The target is the bacterial ferric uptake regulation protein.

Target sequence: MEPEIEIFREHLGKKGLRNTKERDAIVREISAFHDHFDVDQLYLLIKKKKGVSKASIYRTIPLLIEAGLITEVYLEDGHMHYERTLGRDHHCHLRCNQCRTIIEFSDPRLQEIEREVAQKVGFVPDGHKLEITGLCPQCAALDKRRPGA

Starting binder: DYLRERKPTVESYEDVVLRMLEAGPRTFAEYIMFDLGGKEEIFRKAYDIIVRFQREKGSVKDLARELLKLQ

In silico complex, binder last:
């Protein structure tokens, strides 16, 4: 299954850019991630298989974001982390402010809210992002926020 | 002519800037840190320059010039 590759190739075509083996390799490897990744993680995996440069990965990131295939999630130690967007439409997450852990969740009620709000103002939605920040269970336990925790 | 060095020019860096503006400012700053030496100080300086450019709606040439000063 390679819907990301088809979407990316269409996007490049609209911008007058050529599909390359390097760009295809980058998109294909991103499609295999199930969690967040940074450029170093992607480079280590791609380098073993295809010999794509780190610079090429960095230059491809903006194209992937513009195509709606990945989204920036959080920054850690000067390294942005991304997640796949396709197949995660209407996905939501909680982000721990302390350890930066991300907990994914979904709830069909959020999709209902999106539709209702969009209809009231005549908006045509194509997705949403929801981030809830706070403390994950591990960090909350260390903070001793309440008895019995 | 010694002035024919291989150092990036403002014009050549404009293409980098245009591409990276399509990402968020933190991804952009990370690339600048990678390209200029991988130091956190460069990340912070680049981030400040990029955010100021976006807020003040400056020119791409000016942004490229400011970022190249970090070399």
């Amino acid at each position: 299954m390679e819907p990301e590759i088809e979407i990316f190739r269409e996007h490049l075509g609209k911008k007058g850019l050529r599909n390359t083996k390097e760009r295809d390799a980058i998109v294909r490897e991103i499609s295999a991630f199930h969690d967040h990744f940074d450029v170093d993680q992607l480079y280590l995996l791609i380098k073993k298989k295809k010999g794509v440069s780190k610079a090429s990965i960095y230059r491809t990131i903006p194209l992937l974001i513009e195509a709606g295939l990945i989204t920036e999630v959080y920054l850690e130690d000067g390294h942005m982390h991304y997640e796949r967007t396709l197949g995660r439409d209407h996905h939501c997450h909680l982000r721990c402010n302390q350890c930066r852990t991300i907990i994914e969740f979904s709830d069909p009620r959020l999709q209902e809210i999106e539709r209702e709000v969009a209809q009231k103002v005549g908006f045509v939605p194509d997705g949403h992002k929801l981030e809830i920040t706070g403390l994950c269970p591990q960090c909350a336990a260390l903070d001793k926020r309440r008895p019995g925790a | 002519d010694y002035l024919r060095e291989r150092k990036p020019t403002v014009e050549s860096y404009e293409d980098v800037v245009l591409r990276m503006l399509e990402a968020g400012p933190r991804t952009f700053a990370e690339y600048i840190m990678f390209d200029l030496g991988g130091k956190e100080e460069i990340f912070r300086k680049a981030y400040d320059i990029i955010v100021r450019f976006q807020r003040e709606k400056g020119s791409v040439k000016d942004l490229a010039r400011e970022l190249l000063k970090l070399q």

All structures and effects here come from computational predictions compared with one another, and none has been measured.

## Trial 1: R26E

Arg26, in the binder's second helix, rests against target Leu75 and Met80. Changing it to glutamate is predicted to destabilize the complex severely, so arginine stays. The variant has no reliable binding pose. Arginine's long aliphatic stem probably covers these two nonpolar residues, whereas the shorter glutamate would bring a negative charge close to them.

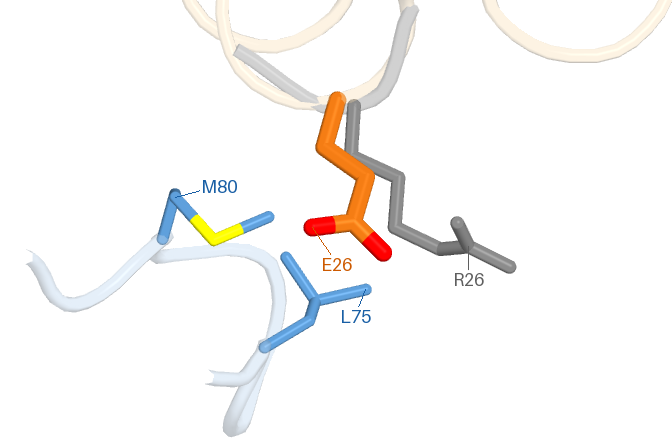
R26E with target Leu75 and Met80, showing the old side chain in gray, the new one in orange and the target's residues in blue. Dashes in these pictures mark polar contacts in a single prediction; the text follows the consensus of the predictions, so the two can differ.

## Trial 2: F43Y

Phe43, in the binder's third helix, touches target Leu75 and Gly78. With tyrosine, predicted binding is improved, and the change is carried forward. Tyr43 still meets Leu75 but no longer lies against Gly78. It makes no new contact that would explain the gain, though its hydroxyl may suit a partly exposed position.

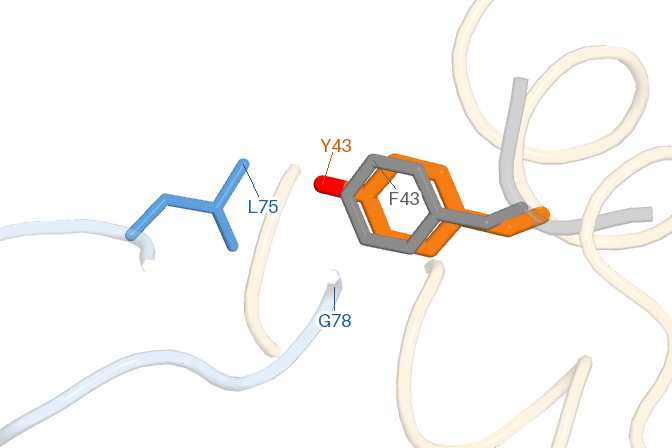
F43Y with target Leu75 and Gly78.

## Trial 3: Y31I

In the best design so far, Tyr31 of the second helix leans on target Tyr58 and Arg59. Isoleucine leaves predicted binding essentially unchanged, and tyrosine is kept.

Ile31 touches target Tyr58 and Pro62, and other contacts shift. Binder Asp35 gains a salt bridge to target Arg59, and binder Glu22 meets Pro62. Meanwhile, binder Arg19 and Met20 lose Pro62, and binder Tyr43 loses target Leu75. The gains and losses may cancel, with isoleucine supplying enough nonpolar surface to replace the ring.

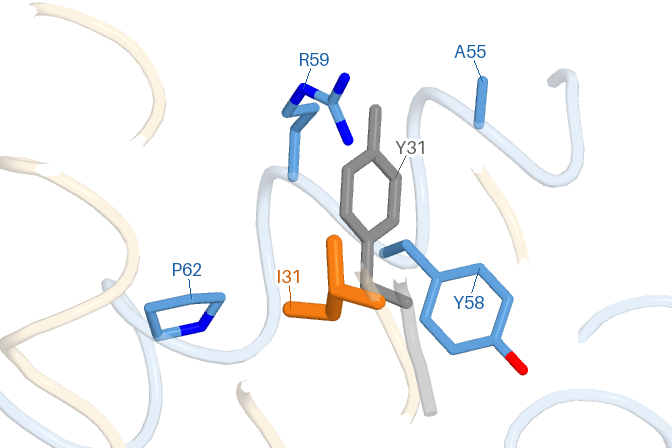
Y31I with target Ala55, Tyr58, Arg59 and Pro62.

## Trial 4: E22F

Glu22, at the end of the binder's first helix, lies against target Glu66, putting two negative charges close together. The predicted effect of phenylalanine here is strongly negative, and the change is dropped. No dependable pose emerges. Although the repulsion would be gone, a large, rigid ring probably fits poorly beside this charged part of the target.

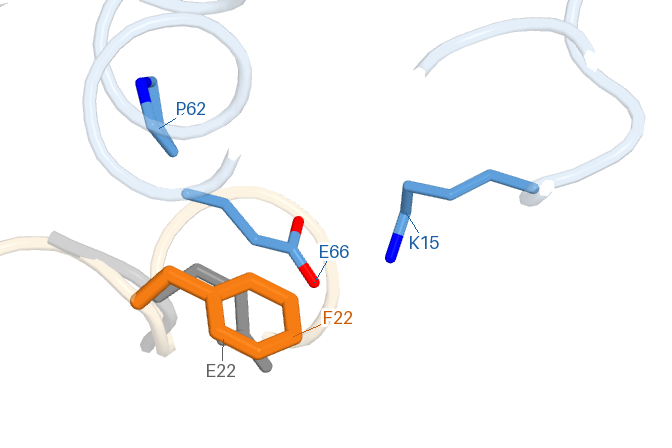
E22F with target Lys15, Pro62 and Glu66.

## Trial 5: A23F

Ala23 sits in the loop between the binder's first two helices and touches target Pro62. Predicted affinity is far lower with phenylalanine, so alanine remains. The model cannot place this variant with confidence. A likely reason is that the loop approaches the target closely, leaving room for a methyl group but not for a ring.

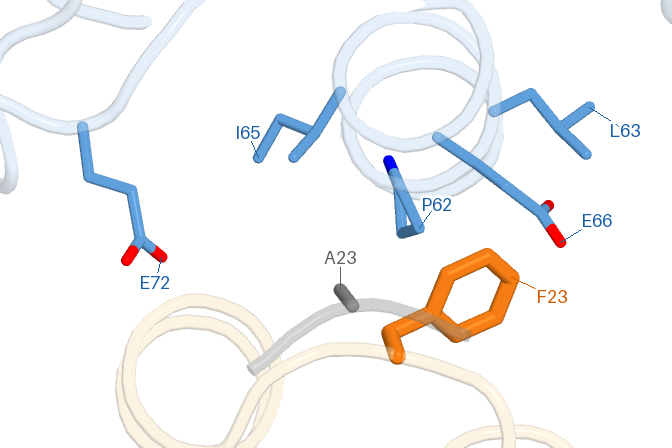
A23F with target Pro62, Leu63, Ile65, Glu66 and Glu72.

## Trial 6: E22N

This trial puts asparagine in place of binder Glu22, the like-charged neighbor of target Glu66. The predicted effect is about neutral, and the change is not adopted. Asn22 stays against Glu66 and forms a hydrogen bond with it, while binder Tyr43 loses contact with target Leu75. Trading repulsion for a hydrogen bond may bring little here because water competes for the same polar groups.

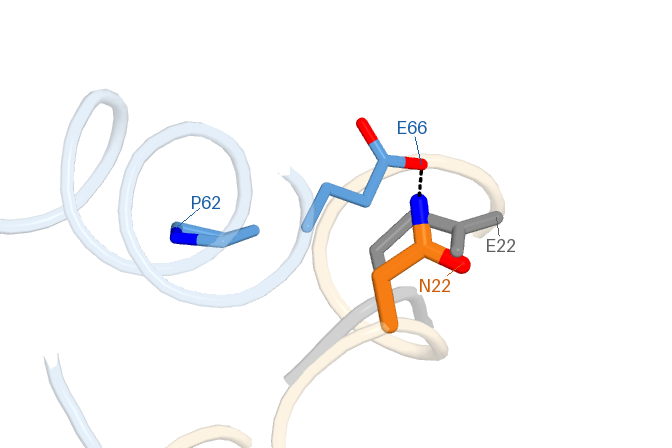
E22N with target Pro62 and Glu66.

## Trial 7: Y31H

Histidine replaces binder Tyr31, which contacts target Tyr58 and Arg59. Predicted binding is sharply reduced, so Tyr31 is retained. There is no trustworthy pose to inspect, but the comparison with isoleucine is useful. An aliphatic side chain is tolerated while a small polar ring is not, suggesting that hydrophobic surface matters more here than aromaticity.

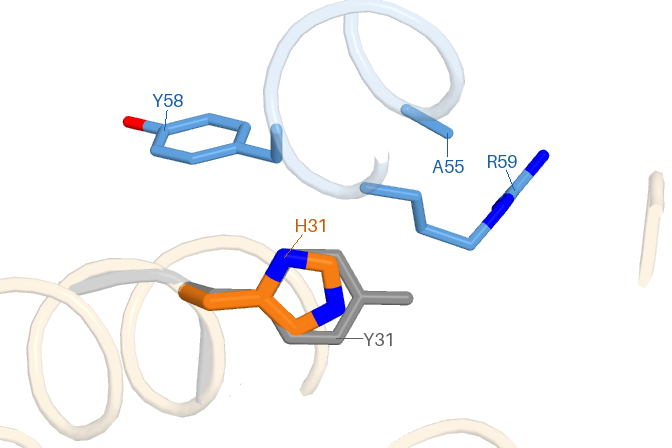
Y31H with target Ala55, Tyr58 and Arg59.

## Trial 8: F34D

Phe34, in the binder's second helix, lies across target Lys54, Ala55 and Tyr58. Aspartate is predicted to destabilize the complex greatly and is discarded. The binder's placement becomes uncertain. Even with a lysine nearby, this patch seems to call for nonpolar coverage, which a short, strongly hydrated carboxylate cannot provide.

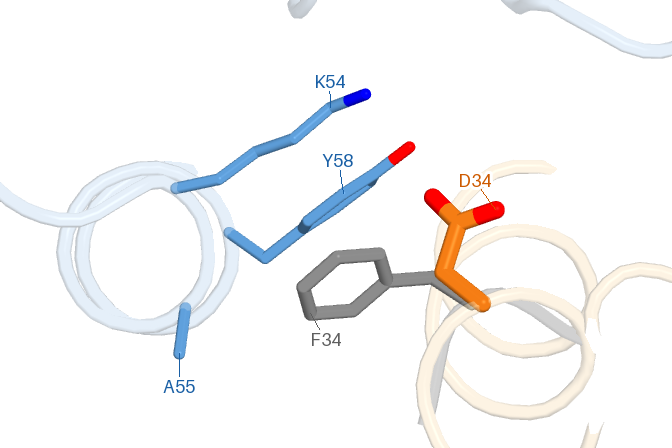
F34D with target Lys54, Ala55 and Tyr58.

## Trial 9: T27Y

Thr27, early in the binder's second helix, forms hydrogen bonds with target Glu72 and Tyr82, both on strands. Tyrosine gives much lower predicted affinity, and threonine stays. The prediction does not settle on a bound arrangement. Both side chains carry a hydroxyl, but tyrosine holds it much farther from the backbone, probably overshooting both partners and crowding the site.

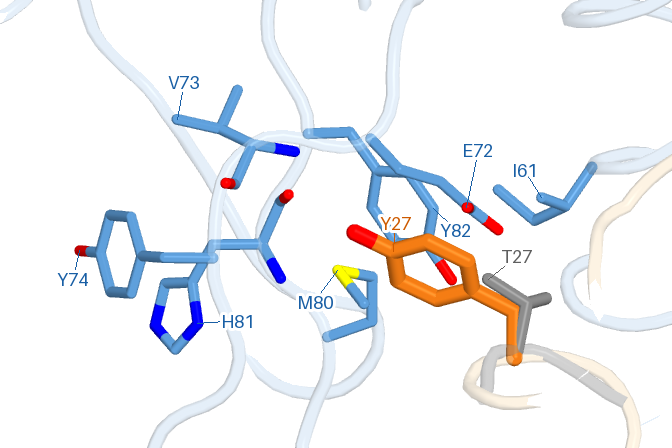
T27Y with target residues including Ile61, Glu72, Met80 and Tyr82.

## Trial 10: R19E

Arg19, in the binder's first helix, touches target Pro62 and Leu63 and sits near the positive charge of target Arg23. Reversing its charge is predicted to stabilize the complex, making this the best design so far.

Glu19 gives up those contacts and forms a salt bridge with target Arg59. Binder Tyr43 also slips out of steady contact with target Leu75. The benefit is probably electrostatic, since an acid suits a surface bearing these arginines better than another arginine does.

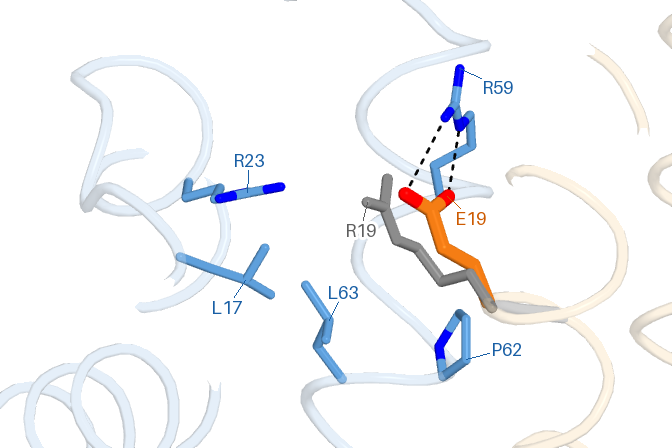
R19E with target Leu17, Arg23, Arg59, Pro62 and Leu63.

## Trial 11: D1S

Asp1, at the binder's N-terminus, has no lasting contact with the target. Predicted binding is effectively unchanged with serine, and the change is left out. Ser1 finds no steady partner either, as expected for a position away from the interface.

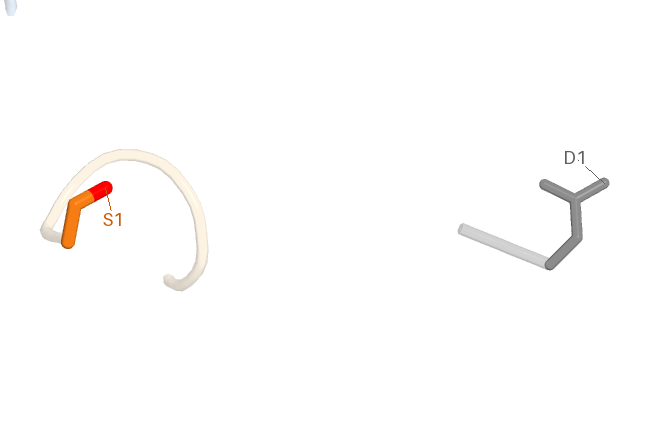
D1S, with no target residue near enough to be drawn.

## Trial 12: Y43N

Binder Tyr43 now only grazes target Leu75 and Gly78, and this trial changes it to asparagine. The predicted effect is large and negative, so tyrosine is kept.

Asn43 just brushes Gly78, and binder Thr27 gains packing against target Tyr82. These small differences do not explain the loss. Since both phenylalanine and tyrosine serve here, an aromatic ring may support the binder's own helix packing or shelter the edge of the interface.

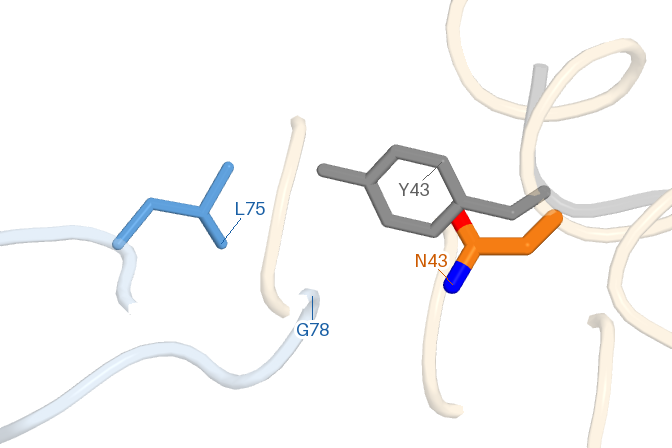
Y43N with target Leu75 and Gly78.

## Trial 13: E22G

Binder Glu22 still sits against target Glu66, and glycine removes its side chain altogether. Predicted affinity is higher, and the change joins the best design so far.

Gly22 makes only glancing contact with target Pro62, Ile65 and Glu66. Charge removal alone seems insufficient as a reason, because asparagine and phenylalanine are also uncharged. The series fits a preference for minimal bulk, and glycine may also ease the turn out of the first helix.

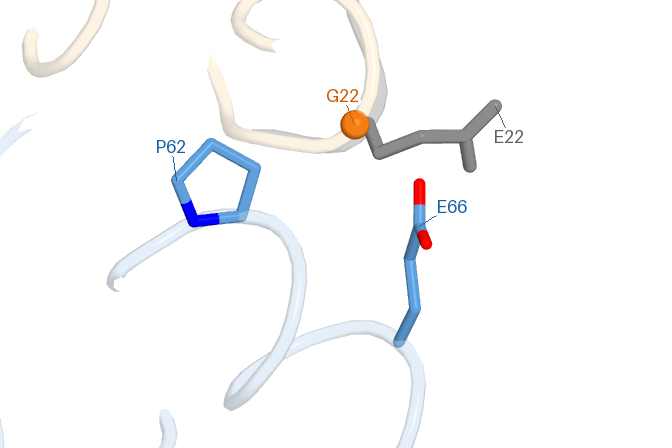
E22G with target Pro62 and Glu66.

## Trial 14: E30K

Glu30, in the middle of the binder's second helix, nestles against target Tyr58 and His79. It forms hydrogen bonds with both and with the backbone of target Met80. Lysine reduces predicted binding drastically and is not kept. No convincing pose is found. Lysine's charged amine cannot accept hydrogen bonds, so it probably breaks the network organized around the carboxylate.

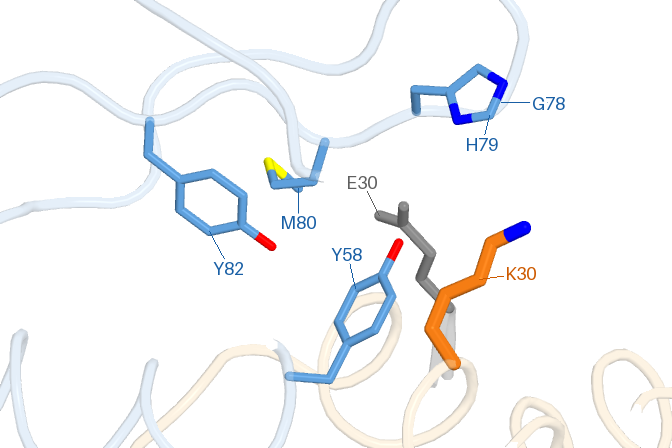
E30K with target Tyr58, Gly78, His79, Met80 and Tyr82.

## Trial 15: A23K

Binder Ala23, the loop residue against target Pro62, becomes lysine. This is predicted to destabilize the complex badly, and alanine again remains. The pose is too uncertain to assign contacts. A flexible, charged side chain fares much like the rigid, nonpolar phenylalanine, which points to lack of space as the shared problem.

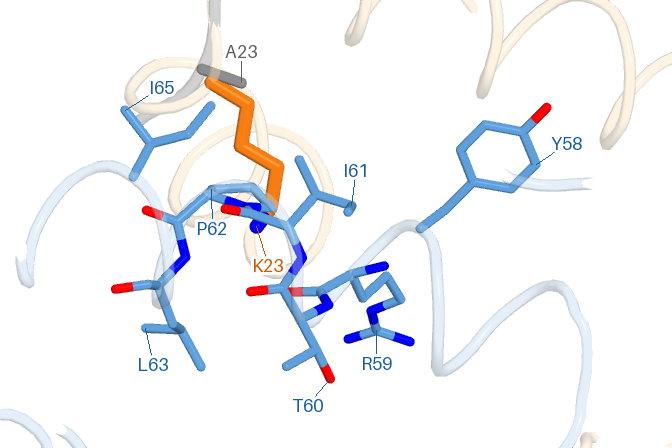
A23K with target residues including Tyr58, Ile61, Pro62 and Ile65.

## Trial 16: D35E

Asp35, in the binder's second helix, has no consistent target partner in the best design so far. Lengthening it to glutamate leaves predicted affinity about the same, so aspartate stays. Glu35 only just reaches target Ala55. Binder Glu19 adds packing against target Arg59, and binder Met20 against target Tyr58, but these adjustments appear too minor to matter.

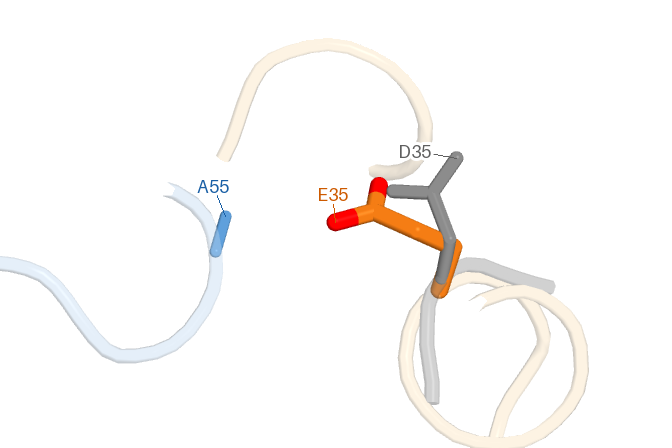
D35E with target Ala55.

## Trial 17: E30V

Valine replaces binder Glu30, the hydrogen-bond partner of target Tyr58, His79 and the Met80 backbone. Predicted affinity is much lower, and glutamate is retained. The variant cannot be positioned reliably. Valine is short and has no polar group, so this result and the one for lysine together suggest that the site depends on glutamate's reach and ability to accept hydrogen bonds.

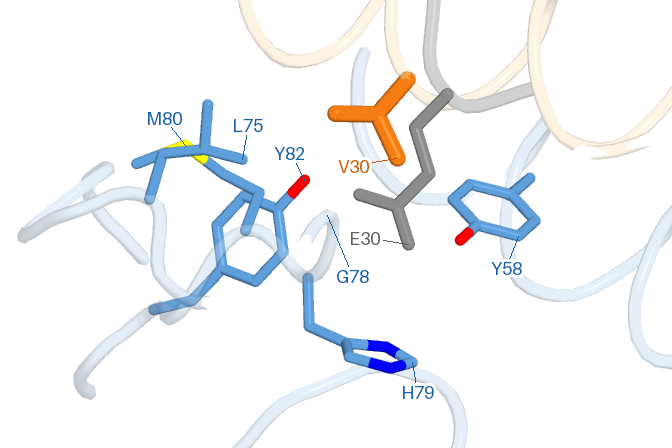
E30V with target Tyr58, Leu75, Gly78, His79, Met80 and Tyr82.

## The best design overall

The top-ranked variant is R19E/E22G/F43Y, and its predicted binding is greatly improved over the start. Its interface is modelled with confidence.

Final sequence: DYLRERKPTVESYEDVVLEMLGAGPRTFAEYIMFDLGGKEEIYRKAYDIIVRFQREKGSVKDLARELLKLQ

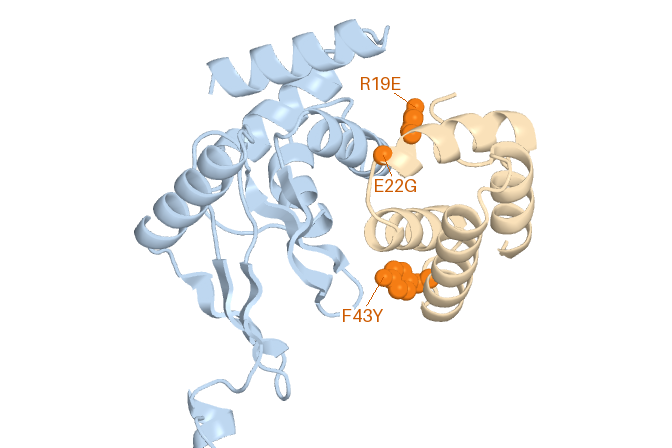
The whole final complex, with the target in pale blue, the binder in pale orange and the R19E/E22G/F43Y positions as orange spheres.

## What this target wants

The predictions favor an interface carried by the binder's second helix. Its polar center is Thr27, a short hydroxyl-bearing residue for target Glu72 and Tyr82, together with Glu30, an acceptor for target Tyr58, His79 and the Met80 backbone. On one side, the long Arg26 side chain covers target Leu75 and Met80. On the other, binder positions 31 and 34 supply hydrophobic surface around target Tyr58, with tyrosine or isoleucine at 31 and phenylalanine at 34.

Elsewhere on the binder, the predictions favor an acid at 19 facing target Arg59, glycine at 22 near target Glu66, alanine at 23 against target Pro62, and an aromatic residue at 43, preferably tyrosine. Binder Met20 also touches Pro62, and binder Gly24 makes a backbone hydrogen bond to target Glu72, though neither is varied here.

The binder changes that the predictions disfavor are added bulk at 22, 23 or 27, an acid at 26 or 34, a smaller polar residue at 31 or 43, and loss of the carboxylate at 30.